Design review of a nanobody against Penaeus fucosyltransferase SEC1

The starting design was a 116-residue nanobody that could not be placed with confidence on its target, galactoside 2-alpha-L-fucosyltransferase SEC1 from Penaeus. All structures and outcomes described here came from computation, not from experiment.

Target sequence: MTDTKRRLYTQAREILADVQQKWQSANNSTVLPVLVGFHVRRTDYASHASWAFGSKLPGTTYFTRALNYYRKKFSNKVAFVVASDDMAFVRRSLGMHSDVYFSSGKSAFEDMALLSSCNHSIVTMGSYGFWTGYLAGGEVVYPDVWTRRRYRFAREMYEITGIGNFTPIFPD

Starting design: QVQLVESGGGLVQPGGRLRLSCAASGFIFDLLMMQWYRQSPGTERELVAAIILLDGKIDYGDSVKGRFTISRDNAKTTVYLEMNSLKPEDTATYYCSAMELFGWYWGRGTQVTVSS

Residues are numbered sequentially along each chain, not by an antibody scheme. Each candidate was made from, and compared with, the best design so far, called the template.

The first candidate combined Asp55→Asn in CDR2 with Glu100→Asp in CDR3, and its predicted grip on the target was looser than before. Neither it nor the template had a dependable pose, so contacts could not explain the difference.

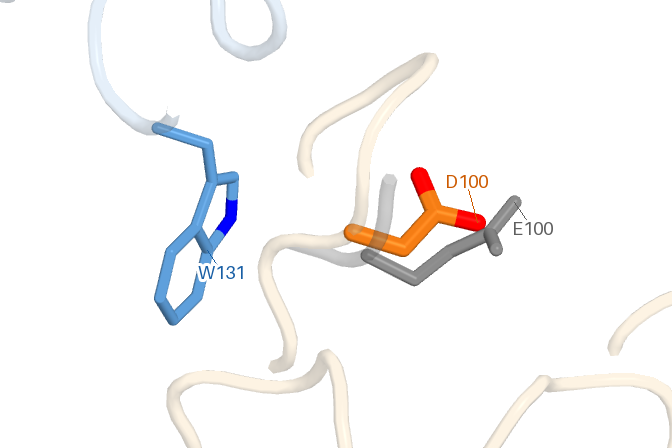
Glu100→Asp is shown near target Trp131, with the old side chain in gray, the new one in orange and the target in blue. The close-ups each come from a single predicted structure, whose polar contacts are dashed; only those that persist from model to model count as bonds in the text.

With Leu101→Arg and Phe102→Pro in CDR3, predicted affinity decreased. Two hydrophobic side chains gave way to a charge and a backbone-restricting ring, but with the placement still uncertain, neither could be singled out.

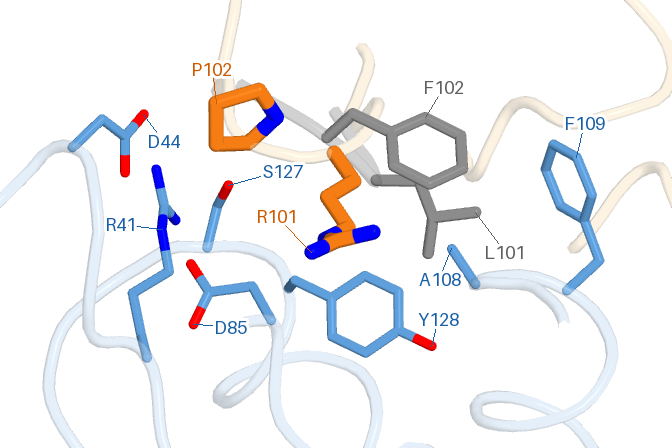
Leu101→Arg and Phe102→Pro are shown among target residues including Arg41, Phe109, Ser127 and Tyr128.

Once Ile52→Ser in CDR2 and Gly103→Thr in CDR3 were made, the binder was expected to hold more loosely than the template. Again there were no reliable contacts to interpret.

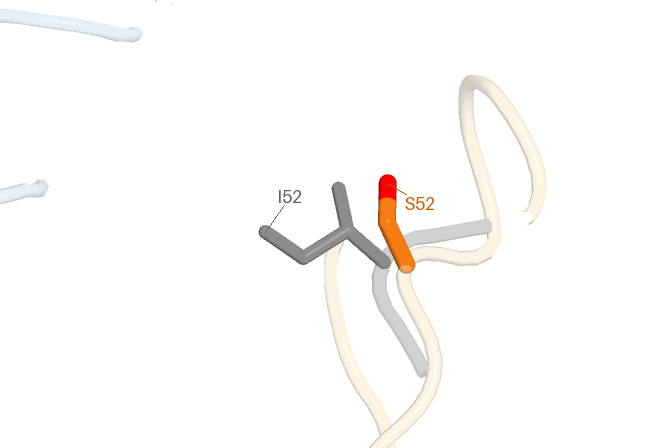
Ile52→Ser is shown with the old binder laid onto the new pose and no target residue near enough to draw.

The candidate carrying Ala50→Leu in CDR2 and Phe102→Ser in CDR3 had a looser modelled grip. Its position on the target was also unresolved, and the starting design remained the template.

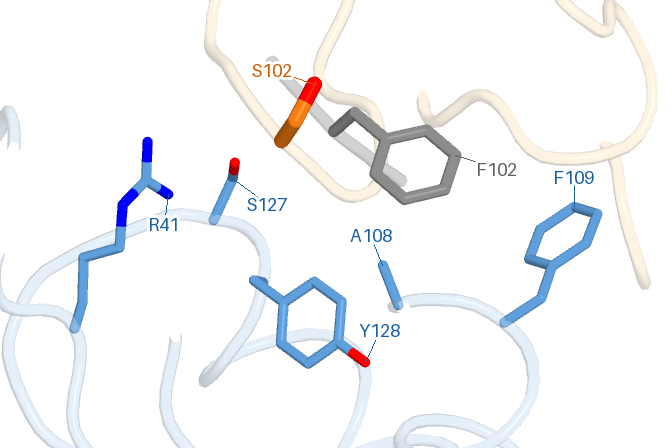
Phe102→Ser is shown with target Arg41, Ala108, Phe109, Ser127 and Tyr128.

With Glu100→Asp and Leu101→Ile in CDR3, predicted affinity increased. The binder now took a defined pose, with its Ile101 nestled among target Phe109, Met112, Tyr128 and Trp131, and its Asp100 making a backbone hydrogen bond to target Ser127. Isoleucine branches closer to the backbone than leucine and may have fitted this hydrophobic cluster of helical residues better. Neither substitution was tested alone, however, and Glu100→Asp had already appeared in a losing pair. Both were carried into the new template.

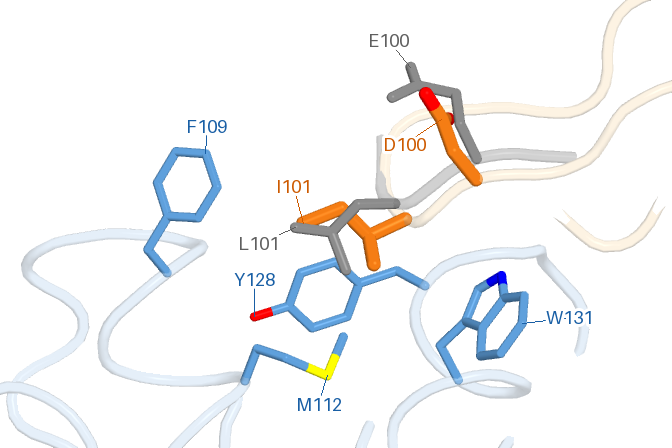
Leu101→Ile and Glu100→Asp are shown with target Phe109, Met112, Tyr128 and Trp131.

After Phe102→Asp in CDR3, the binder was predicted to grip far more loosely than the template. The phenylalanine had rested against target Phe109, and with aspartate there the binder could no longer be placed reliably. The likely cost lay in losing an aromatic contact while bringing a charge to a nonpolar surface.

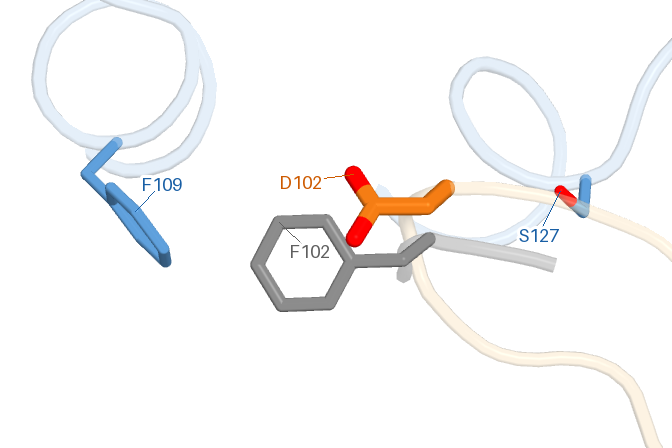
Phe102→Asp is shown with target Phe109 and Ser127.

Pairing Ile52→Ser with Asp55→Glu in CDR2 left the computed grip far looser than before. In the template, Ile52 lay against target Trp131 and Tyr134, and Asp55 hydrogen-bonded to that same tyrosine. The candidate had no settled pose. Serine offers little hydrophobic surface and glutamate carries its carboxylate one carbon farther out, so either could have upset this patch.

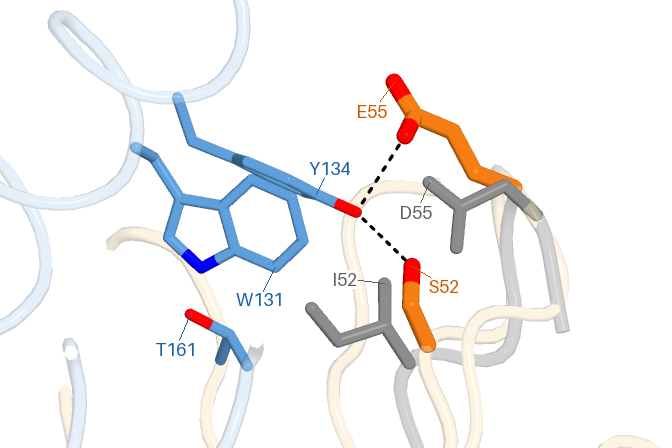
Ile52→Ser and Asp55→Glu are shown with target Trp131, Tyr134 and Thr161.

With Asp59→Phe in CDR2 and Phe102→Leu in CDR3, predicted affinity was roughly maintained. Binder Asp59 had touched target Ile160, and phenylalanine extended that contact to Thr161. Meanwhile, binder Leu102 gave up the contact with target Phe109 and only grazed Ser127, and binder Met33 lost touch with target Thr161. Gains and losses may have cancelled, and the template was kept.

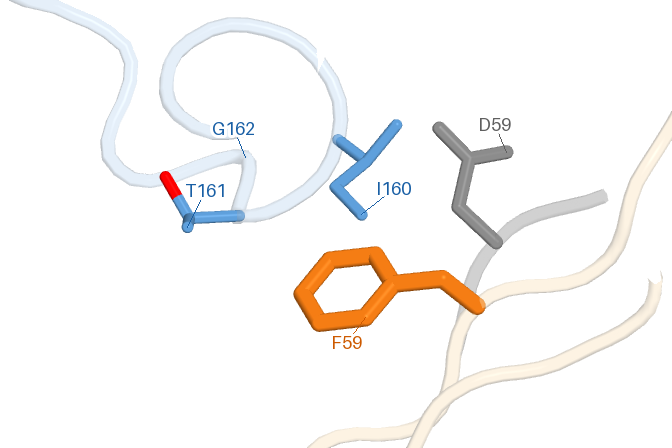
Asp59→Phe is shown with target Ile160, Thr161 and Gly162.

Once Ile52→Val was made in CDR2, the binder was expected to hold about as tightly as the template. Valine still met target Trp131 and Tyr134, suggesting that a slightly smaller branched hydrophobe was enough for these rings. The template retained isoleucine.

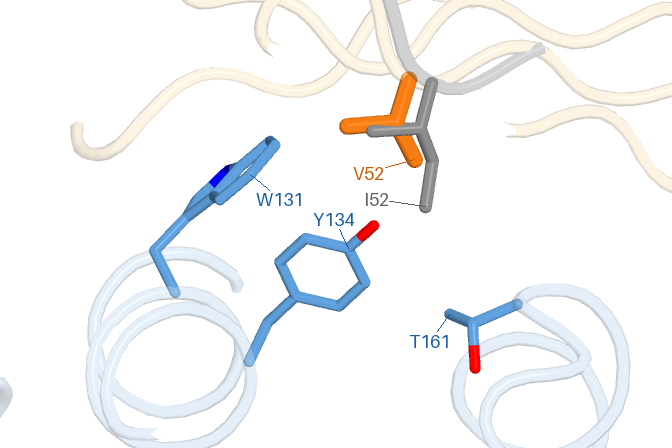
Ile52→Val is shown with target Trp131, Tyr134 and Thr161.

The CDR3 substitution Gly103→Asn gave a looser predicted grip. Position 103 kept its backbone hydrogen bond to target Ser127, and new backbone hydrogen bonds ran from binder Asp100, Ile101 and Phe102 to target Trp131, Tyr128 and Ser127, respectively. These contacts did not explain the decline. The loop may have favored a conformation more easily adopted by glycine.

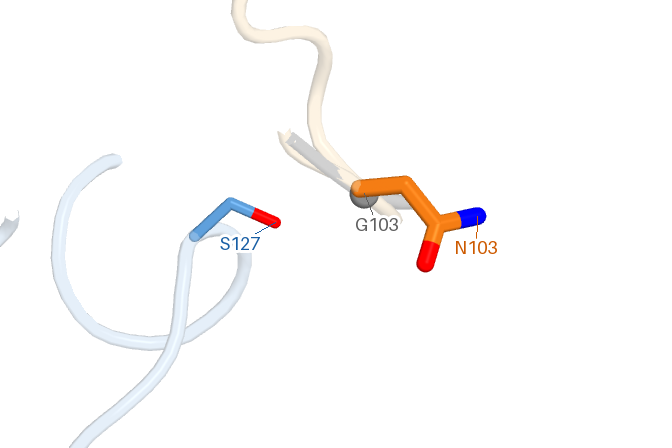
Gly103→Asn is shown with target Ser127.

With Asp55→Asn in CDR2 and Asp100→Leu in CDR3, computed affinity fell sharply. The template's Asp55 had hydrogen-bonded to target Tyr134 and its Asp100 had made the backbone bond to target Ser127, whereas the candidate had no trustworthy placement. Both negative charges were removed together, so the loss could not be assigned to either position.

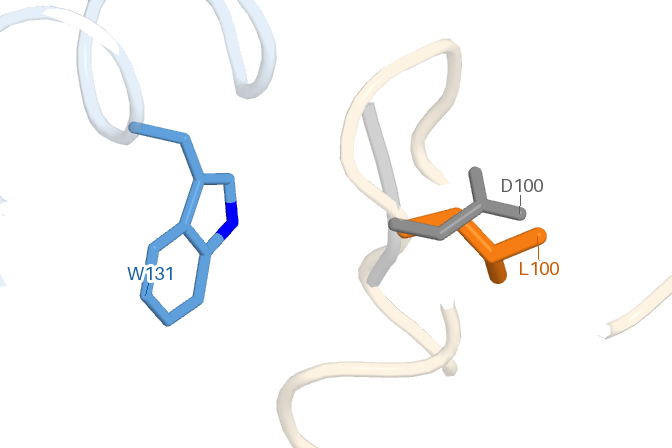
Asp100→Leu is shown with target Trp131.

Once Ile28→Asp and Leu32→Val were made in CDR1, the binder was predicted to grip more tightly than the template. Position 28 made no consistent contact before or after, and position 32 only brushed target Trp131 in both designs. The new contacts came from their neighbors: binder Asp30 formed a salt bridge with target Lys5, and binder Leu31 settled against target Trp131 and Leu135. The pair probably acted indirectly by repositioning the loop, though their separate contributions were unknown. This candidate became the template.

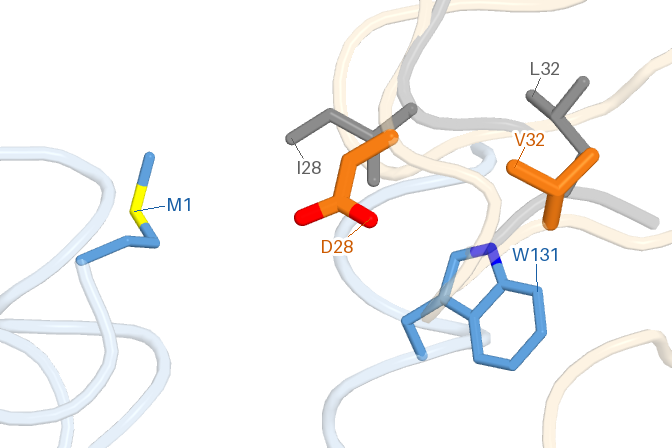
Leu32→Val and Ile28→Asp are shown with target Met1 and Trp131.

Asp59→Phe, now made alone, gave a tighter modelled grip than before. Where aspartate had met only target Ile160, the ring covered both Ile160 and Thr161, a largely nonpolar patch that plausibly suited it better than a carboxylate. This suggested that Phe102→Leu had masked a benefit in the earlier pairing, although CDR1 had also changed since then. Phe59 was carried forward.

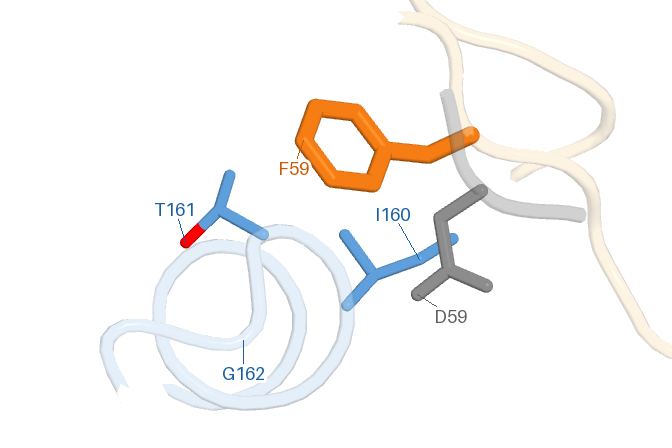
Asp59→Phe is shown beside target Ile160, Thr161 and Gly162.

With Leu53→Ile and Leu54→Ile in CDR2, predicted affinity stayed about the same. Position 53 had no lasting contact in either form, and position 54 lost only a glancing touch with target Lys5 and Leu135. Elsewhere, binder Met99 gained a backbone hydrogen bond to target Trp131 while binder Met33 lost its contact with that residue. These conservative changes at the rim of the interface appeared to matter little and were not kept.

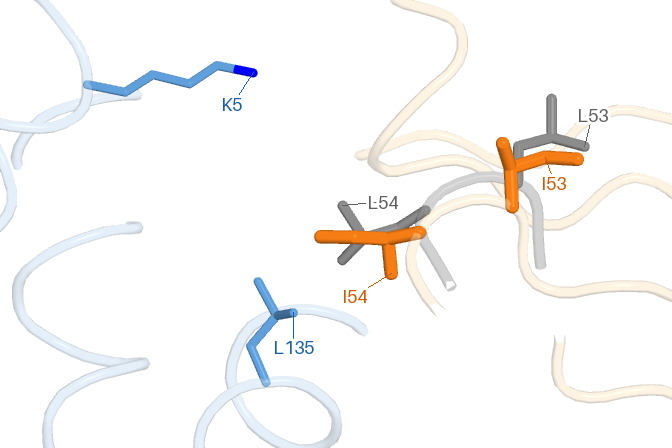
Leu54→Ile and Leu53→Ile are shown with target Lys5 and Leu135.

After Asp55→Gly in CDR2 and Asp100→Trp in CDR3, the binder was expected to hold more loosely than the template. Glycine lost the hydrogen bond to target Tyr134, while tryptophan kept the backbone bond to target Ser127. Binder Met99 gained a backbone hydrogen bond to target Trp131, and binder Phe102 reached target Ala108. However, binder Ile101 came away from target Phe109 and Tyr128, and binder Glu44 lost its salt bridge with target Arg152. The bulky indole may have shifted CDR3, but its effect could not be separated from the loss of Asp55.

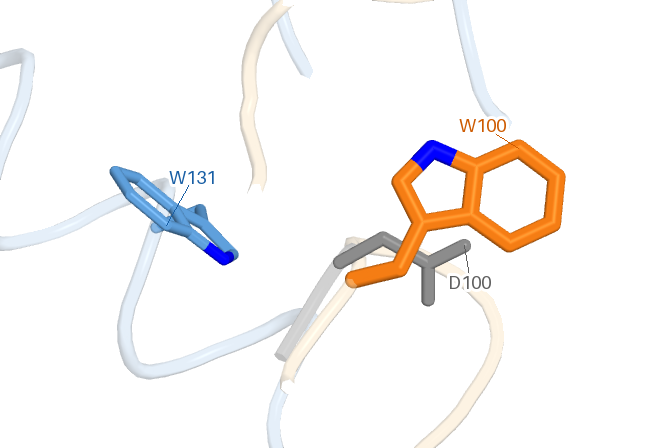
Asp100→Trp is shown with target Trp131.

The best design overall was the template carrying Ile28→Asp, Leu32→Val, Asp59→Phe, Glu100→Asp and Leu101→Ile. It was predicted to bind far better than the starting design, and its interface was modelled with moderate confidence.

Final design: QVQLVESGGGLVQPGGRLRLSCAASGFDFDLVMMQWYRQSPGTERELVAAIILLDGKIFYGDSVKGRFTISRDNAKTTVYLEMNSLKPEDTATYYCSAMDIFGWYWGRGTQVTVSS

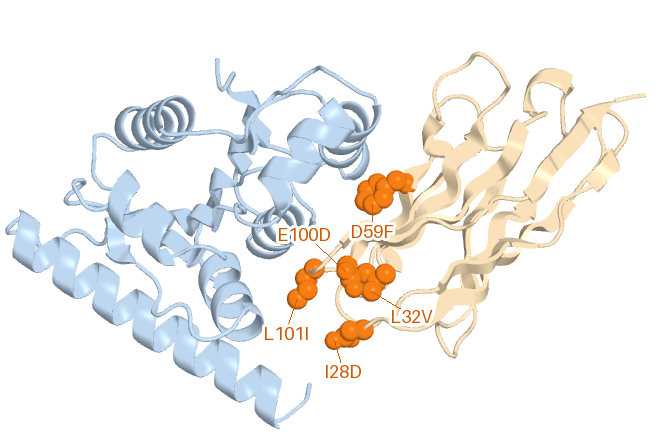
The final complex is shown with the target in pale blue, the binder in pale orange and the side chains that differ from the start as orange spheres.

For this target, the predictions favored a binder that covered a mostly helical, aromatic-rich surface with well-fitted hydrophobic side chains. In CDR3, that meant isoleucine at 101 among target Phe109, Met112, Tyr128 and Trp131, and an aromatic ring at 102 against Phe109. Flanking them, binder Asp100 and Gly103 made backbone hydrogen bonds to target Ser127. In CDR2, it meant isoleucine or valine at 52 against target Trp131 and Tyr134, and phenylalanine at 59 over target Ile160 and Thr161.

Other binder residues supported the modelled interface but were never varied. Leu31, Met33 and Met99 together covered target Phe130, Trp131, Leu135 and Met157, while binder Tyr37 and Trp104 met target Phe153. Acidic side chains made specific polar contacts, with binder Asp30, Glu44 and Asp55 paired with target Lys5, Arg152 and Tyr134, respectively. Aspartate at 28 and valine at 32 were favored as a pair despite making little contact themselves.

The predictions argued most directly against aspartate at binder position 102 and asparagine at 103. Serine at 52, any tested replacement of Asp55, and large hydrophobes at 100 also fared poorly, though only ever tried in pairs. Extra backbone hydrogen bonds were no guarantee of tighter predicted binding, and the favored designs kept the CDR3 hydrophobic contacts intact while extending coverage through CDR1 and CDR2.